User: The target is the DNA-protecting protein DprA from an unclassified Cryobacterium, possibly just one domain of it: MTIAAVIETISTDTTVSSPISHDTIARTAWATIAEPGDRHVGALIARYGAEAALTALLSLNGGTAASQDGTLAQLRSTSLPRYSVDRVVDAIRLTVEGGYELLTPVHPNWPASVADLGETGPFALWVRGDASLLSAPSVALTGTQFATPYGKHVCVDLTSGLIERGWAIASGAARGIDTAALATGRAFAGRNVVVLPTGMDDTFPAENAELVDAVATHGVVVSEIPPGQTPSAWRFQRGNRLLAALTTKTIIVEAEYESGHLHTAVTAIELGRPCGAVRGLTATVSNEGCDRLIRQYGARLVATINDADRL

The starting design is a 63-residue minibinder: MEELLKFLKESKTQDQYFEILRMIAIYMGFTQEQREEVKEILKNKPRNDVEEAKKILEEFKNQ

Structure prediction before any mutation:
């Protein structure tokens, strides 16, 4: 149960041709055993470093300052049972076999913008495509999975107009508004940024796999979830904070009154990212969430491409 | 709402608990100040006592 066992296993694996730092291995391990953005894990890593924090978790006898930290008791009950050398090695093998780039904060393409998440920041990032685009000026366009024809039309207009003005376009990979933004970005040869709530080896929903692959050609696909991991409702929700943190501004195109995108928008505002929402057709249930964001949460009305650009 | 309360009850970590609590508070229309106040009150309570959390959230809504 040690990081040294992972290192030994990888060093004898002929499919892993490049040396991998101890910090990268430790961060991969944390990503396999903890949920994304766990603030207690983030605090340990910030205080002691990823390797020392992991060593303290795995050590039952408390031989270091990290092993005396009061957060370990909870992490030992929730994260330690998930740890195995094989799980960490498998995540690294899947990374190499898939051709994914694995970023940590010391990597030159690590997006500085995620530092604003503090202790809820990603432990590591898996990337396909051009990792430098993670730092490009960008607009997140997202919204309901049940987009109306009106919502899709507005999304197409905003996406194409922002691409013409030089913005990278970012979204998740969900149905509805996300799909409209990605498909438009592809059609207009835009630089898309896609945040996945799953490992790079699994696109959810499956019908968007070809679209996400197309994004990787001229844009970037990013996940904080190691390959081999399954989706969950928590991971979908948590990925919205990553989308907000990575991007310059966030626009909610269409959202129901009780949408999870209220949380996305409020998170963007709390990070100090400009946040806009599109006003829908009068009295439609599908857009009551955007009206709520404008009236109640301080999102700015986006009616035109100039509004989106100047947000 | 009932689904977020179920997630709160099923949360695996203190971090998950408080982030789900934040989601519920946002859904209920709480200001950032109110959300911080509720968090401080619940910080010292057992996180598996969802009925106490619900009671406190409802009391704040009525202010």
């Amino acid at each position: 149960m040690t990081i040294a066992a992972v290192i030994e296993t990888i060093s004898t694996d002929t499919t892993v041709s490049s040396p991998i730092s101890h910090d990268t291995i430790a961060r991969t391990a944390w990503a396999t055993i903890a949920e994304p953005g766990d603030r207690h894990v983030g605090a340990l890593i910030a205080r002691y470093g990823a390797e020392a924090a992991l060593t303290a978790l795995l050590s039952l006898n408390g031989g270091t300052a990290a092993s005396q930290d009061g957060t370990l008791a909870q992490l030992r009950s929730t994260s330690l049972p998930r740890y195995s050398v094989d799980r960490v090695v498998d995540a690294i093998r899947l990374t190499v076999e898939g051709g994914y780039e694995l970023l940590t904060p010391v990597h030159p393409n690590w997006p500085a913008s995620v530092a604003d998440l503090g202790e809820t920041g990603p432990f590591a990032l898996w990337v396909r495509g051009d990792a430098s685009l993670l730092s490009a000026p960008s607009v997140a366009l997202t919204g309901t999975q049940f987009a109306t024809p009106y919502g899709k039309h507005v999304c197409v207009d905003l996406t194409s107009g922002l691409i013409e003005r030089g913005w990278a376009i970012a979204s998740g990979a969900a149905r509805g508004i996300d799909t409209a933004a990605l498909a438009t970005g592809r059609a207009f040869a835009g630089r898309n940024v896609v945040v996945l709530p799953t490992g790079m080896d699994d696109t959810f929903p499956a019908e968007n796999a070809e679209l996400v692959d197309a994004v990787a050609t001229h844009g970037v696909v990013v996940s904080e979830i190691p390959p081999g991991q399954t989706p969950s409702a928590w991971r979908f929700q948590r990925g919205n904070r990553l989308l907000a943190a990575l991007t310059t501004k966030t626009i909610i195109v269409e959202a129901e009154y009780e949408s999870g995108h209220l949380h996305t928008a409020v998170t963007a505002i709390e990070l100090g990212r400009p946040c806009g929402a599109v006003r829908g057709l009068t009295a439609t249930v599908s857009n009551e969430g955007c009206d709520r964001l404008i009236r109640q949460y301080g999102a700015r009305l986006v009616a035109t491409i100039n509004d989106a650009d100047r947000l | 709402m009932e689904e977020l309360l179920k997630f709160l009850k099923e949360s695996k970590t203190q971090d998950q608990y408080f982030e789900i609590l934040r989601m519920i508070a946002i859904y209920m229309g709480f200001t950032q100040e109110q959300r911080e106040e509720v968090k401080e009150i619940l910080k010292n309570k057992p996180r598996n006592d969802v009925e106490e959390a619900k009671k406190i959230l409802e009391e704040f809504k009525n202010q």

What is the site like?

Expert: It is mostly helical. The target offers nonpolar and aromatic surface at Ala233, Trp234, Leu262, His263, Val266 and Tyr297. Around these lie basic Arg39, Arg238 and Arg292, and acidic Asp38, Glu258 and Glu270. All the structures and binding effects discussed here are computer predictions, not laboratory measurements. The starting design, our first baseline, has no reliably predicted position on the target.

User: What happens with Q14K and N44D in the binder?

Expert: The variant underperforms in silico. It adds a positive charge to helix 2 and a negative one to helix 3. Neither it nor the baseline docks convincingly, so there are no contacts to explain the drop. Both changes are discarded.

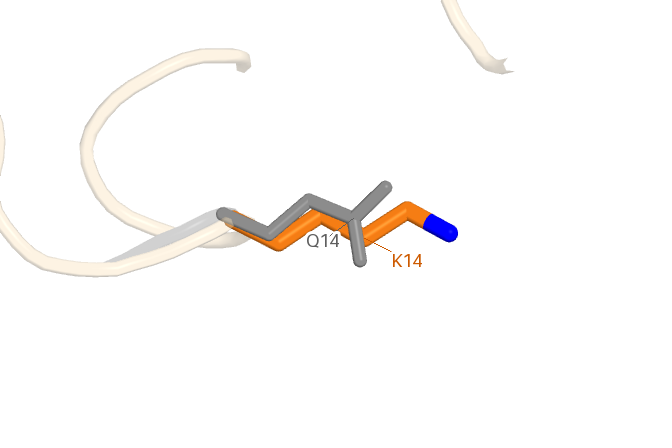
Q14K, with the old binder overlaid on the new pose and no target residue near enough to draw; in close-ups, old side chains are gray, new ones orange and target residues blue. Throughout, dashed lines are the polar contacts of just the one model drawn; the discussion ignores those that don't recur across predictions.

User: And R22T with Y27H?

Expert: Predicted binding is weaker. In helix 2, a long cationic side chain becomes short and neutral, and tyrosine gives way to a smaller, more polar ring. The placement remains uncertain, leaving the cause unclear, and the baseline stays.

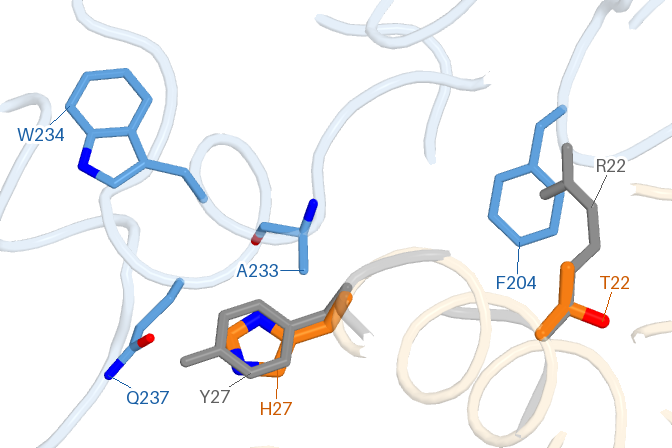
R22T and Y27H near target Phe204, Ala233, Trp234 and Gln237, with the old binder overlaid on the new pose.

User: How about I20K and G29F?

Expert: This pair is predicted to diminish binding. It puts a charge on a hydrophobic position in helix 2 and a bulky ring on a flexible loop glycine. Either could disturb the fold, but without a dependable pose that is conjecture. Neither is kept.

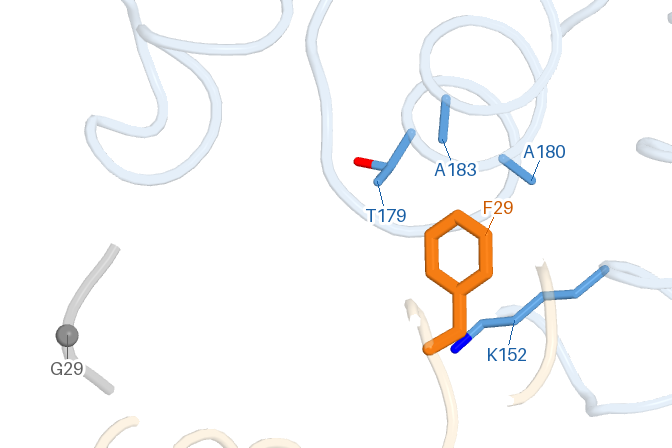
G29F near target Lys152, Thr179, Ala180 and Ala183, with the old binder overlaid on the new pose.

User: What do Y27T and E37K do?

Expert: The variant is predicted to bind far more tightly, and it becomes the baseline. The binder now settles into a defined position. Its Thr27, in helix 2, rests against target Glu258 and hydrogen-bonds through its backbone to Arg292. Binder Lys37, in helix 3, makes no lasting contact.

A small side chain at 27 may let the helix approach more closely than tyrosine allows. However, the charge reversal at 37 could act indirectly, so the gain belongs to the pair.

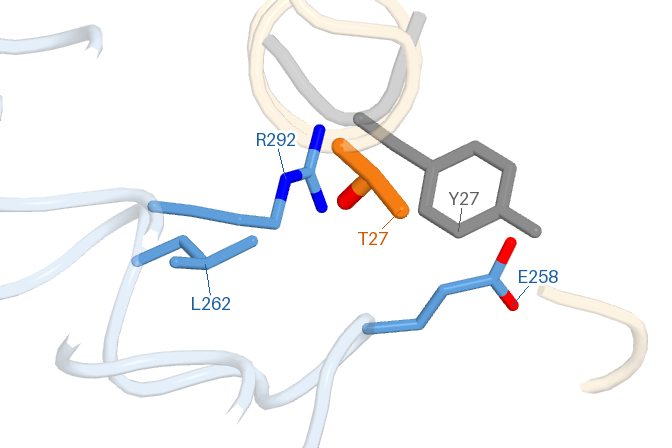
Y27T with target Glu258, Leu262 and Arg292.

User: What about M23I with I26V?

Expert: It is much less likely to bind, by the model, and is set aside. In the baseline, binder Met23 lies against target Trp234 and His263. Binder Ile26 nestles among Leu262, His263, Val266 and Tyr297, with a backbone hydrogen bond to that tyrosine. The variant has no reliable pose. Valine may underfill the patch, or branched isoleucine may lack methionine's flexible reach.

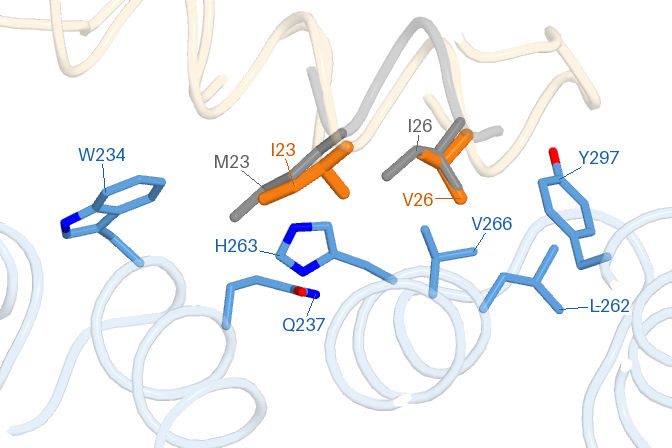
M23I and I26V with target Trp234, Leu262, His263, Val266 and Tyr297.

User: And I26L with R35K?

Expert: Predicted binding is far weaker, so the baseline stands. Binder Ile26 fills the hydrophobic patch, and Arg35 in helix 3 forms a salt bridge with target Glu270. After the changes, the docking becomes uncertain. Leucine keeps the size but moves the branch, while lysine keeps the charge but loses arginine's broad hydrogen-bonding group. Shape therefore seems to matter at one or both positions.

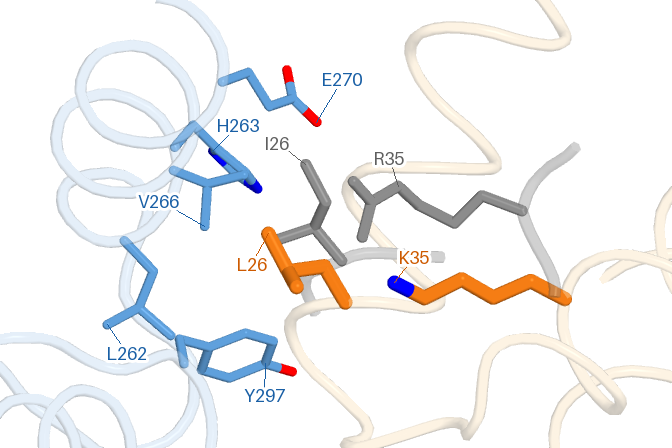
I26L and R35K with target Leu262, His263, Val266, Glu270 and Tyr297.

User: How does E3K with R22Q fare?

Expert: It underperforms badly in silico and is dropped. Binder Glu3, in helix 1, only grazes target Ala233. Binder Arg22 hydrogen-bonds to His263 and Thr267 and forms a salt bridge with Glu270. The variant loses its defined placement. Neutral glutamine cannot supply that salt bridge, making it the likelier cause, though the pairing prevents certainty.

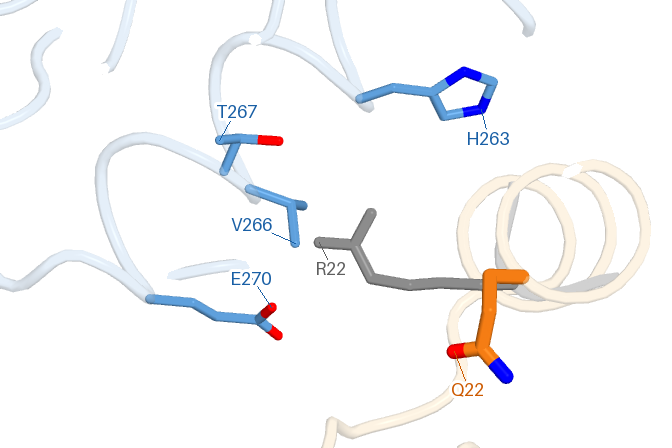
R22Q with target His263, Val266, Thr267 and Glu270.

User: What about Q16I and I24E?

Expert: They are predicted to diminish binding sharply, and neither is retained. Binder Gln16 leans on target Trp234, while Ile24 has no consistent target contact. With both changed, no trustworthy pose remains. Branched isoleucine may lie less comfortably against the ring, or a charge at 24 may disrupt the binder's own packing.

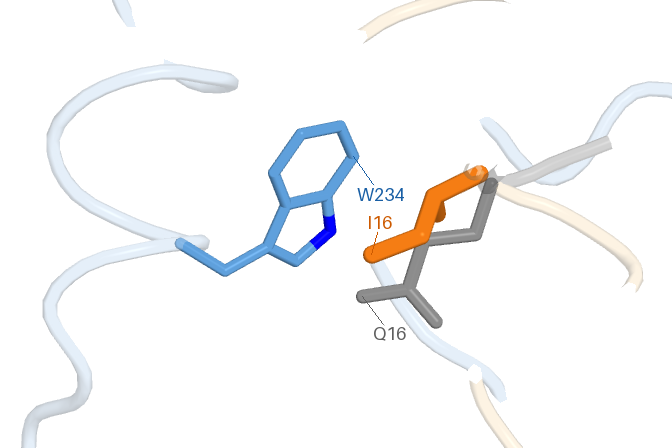
Q16I beside target Trp234, with the variant overlaid on the baseline pose.

User: And M1Q together with M23I?

Expert: This variant is predicted to bind far more weakly, leaving the baseline in place. Binder Met1, at the chain's tip, just brushes target Glu258, whereas Met23 sits on Trp234 and His263. Again the model cannot place the binder securely. Both variants containing M23I fall steeply, which suggests that position needs an unbranched side chain, although the change is not tested alone.

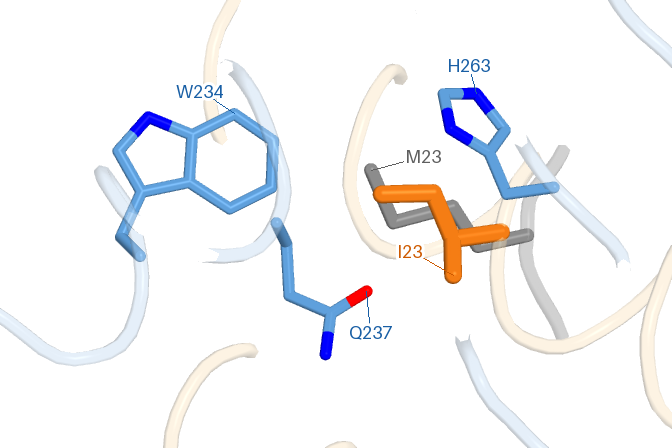
M23I with target Trp234, Gln237 and His263.

User: What comes of D15H and M28D?

Expert: The variant is far less likely to bind, by the model, and is discarded. Binder Asp15, in helix 2, forms salt bridges with target Arg39 and Arg238 and hydrogen-bonds to the Arg39 backbone. It also presses against Arg39 and the like-charged Asp38. Binder Met28 only skims Arg292. No clear pose survives. Histidine lacks the negative charge that suits those arginines, a plausible cause, though aspartate at 28 might also unsettle helix 2.

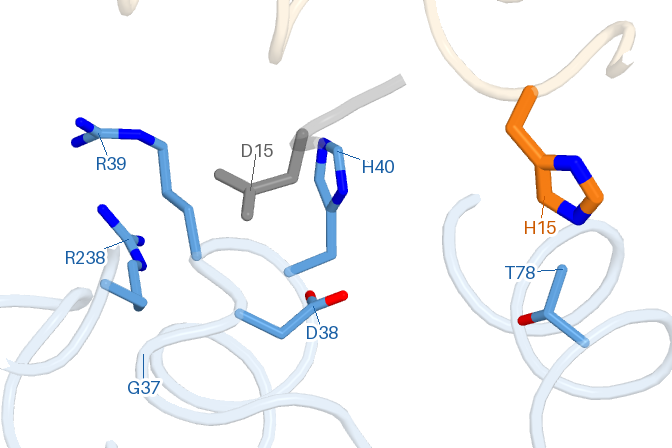
D15H with target Asp38, Arg39, His40 and Arg238, the variant overlaid on the baseline pose.

User: How about I26K with T27V?

Expert: Predicted binding is much weaker, so neither carries forward. The baseline's Ile26 contacts around target Val266, and its Thr27 contacts with Glu258 and Arg292, give way to an uncertain placement. Lysine brings a charge to a largely nonpolar patch, and valine replaces threonine's hydroxyl with a methyl beside an acidic residue. Either could be costly.

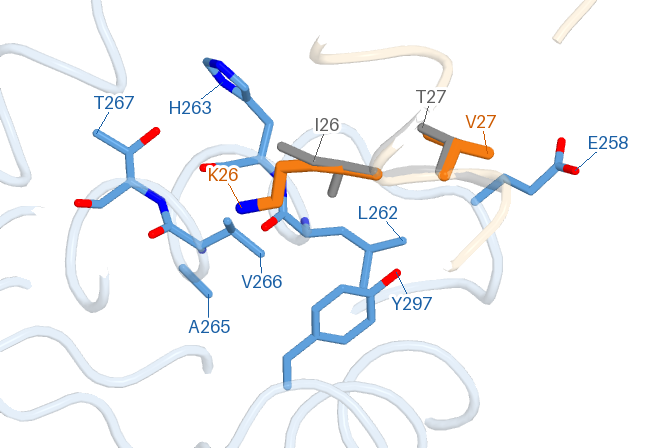
I26K and T27V with target Glu258, Leu262, His263, Val266 and Tyr297, the variant overlaid on the baseline pose.

User: What do F7L and Q14L do?

Expert: They are predicted to boost binding, and the variant becomes the baseline. Binder Leu7, in helix 1, touches target Ala233 as phenylalanine did. At 14, a backbone hydrogen bond to target Gln74 is replaced by packing against that residue.

Elsewhere, binder Leu4 gains contact with His263 and Glu19 gains a salt bridge with Arg39, while Met23 leaves Trp234. The interface appears to resettle, perhaps because of the smaller residue at 7, but neither leucine can be credited alone.

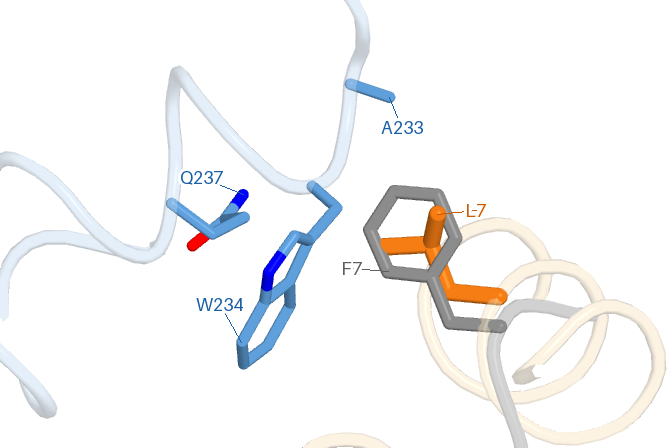
F7L with target Ala233, Trp234 and Gln237.

User: And R22M with T27N?

Expert: The pair underperforms heavily in silico and is not kept. In this baseline, binder Arg22 bonds to target Thr267 and Glu270. Binder Thr27 touches Glu258 and hydrogen-bonds to His263, as well as to Arg292 through its backbone. The variant has no convincing pose. Methionine cannot replace arginine's polar bonds, and asparagine, though polar, may not match threonine's geometry.

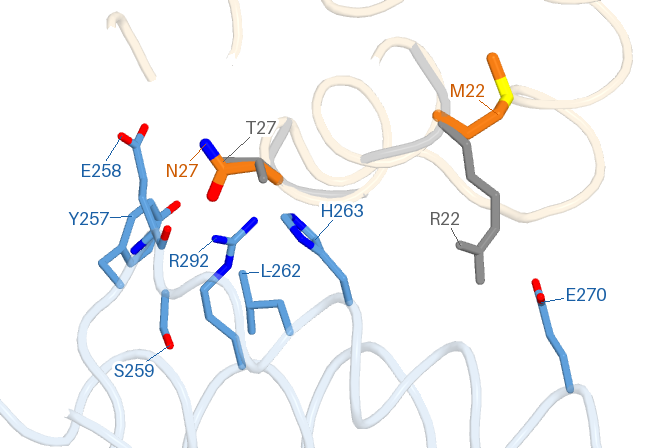
R22M and T27N with target Glu258, His263, Glu270 and Arg292, the variant overlaid on the baseline pose.

User: What about F18D and F30L?

Expert: The variant outperforms the baseline in silico and replaces it. Position 18, in helix 2, has no persistent target contact before or after. Binder Phe30, in a loop, grazes target Tyr297, whereas Leu30 makes no regular contact. Binder Glu19 also loses its salt bridge with Arg39. These contacts do not explain the gain, which may arise within the binder itself.

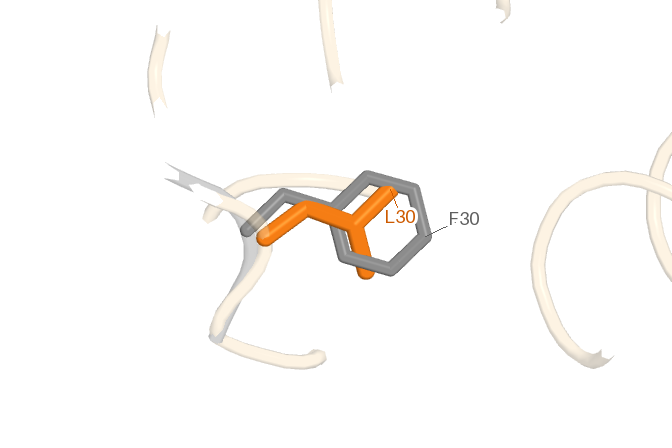
F30L, with no target residue near enough to draw.

User: Which design is best overall?

Expert: That last variant, which carries F7L, Q14L, F18D, Y27T, F30L and E37K. It has a confidently modelled interface and is predicted to bind far more tightly than the start. Its sequence is: MEELLKLLKESKTLDQYDEILRMIAITMGLTQEQREKVKEILKNKPRNDVEEAKKILEEFKNQ

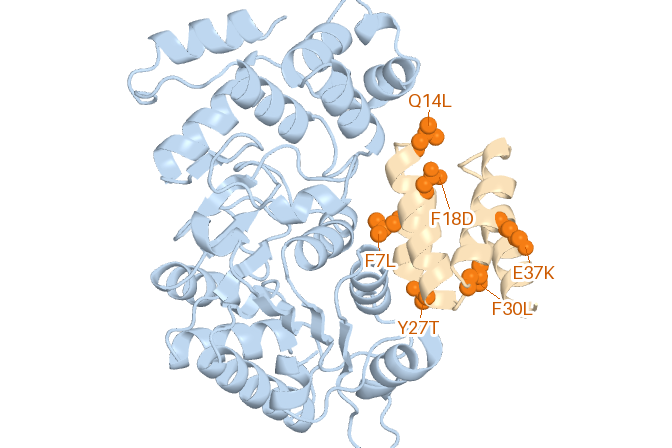
The final complex, with the target pale blue, the binder pale orange and side chains that differ from the start as orange spheres.

User: So what does this target want from a binder?

Expert: The predictions favor an interface carried by helix 2, with a nonpolar center and matched charges on either side. The center uses isoleucine at binder position 26 against target Leu262, His263, Val266 and Tyr297, and flexible methionine at 23 against Gln237 and His263. Binder Leu7, Gln16, Glu19 and Ile20 cover target Trp234, while Leu4 meets His263 and Leu14 meets Gln74.

On one side, acidic residues at binder 15 and 19 face the target's Arg238, with Asp15 also engaging Arg39. On the other, arginines at 22 and 35 pair with target Glu270. Small, polar threonine suits position 27, and the backbone there and at Gly29 hydrogen-bonds to target Arg292 and Gln296, respectively.

The predictions argue against removing the charge at 15 or 22, branching the side chain at 23, or replacing Ile26 or Thr27, even with close relatives. Because every change comes paired with another, these preferences are inferences rather than isolated effects.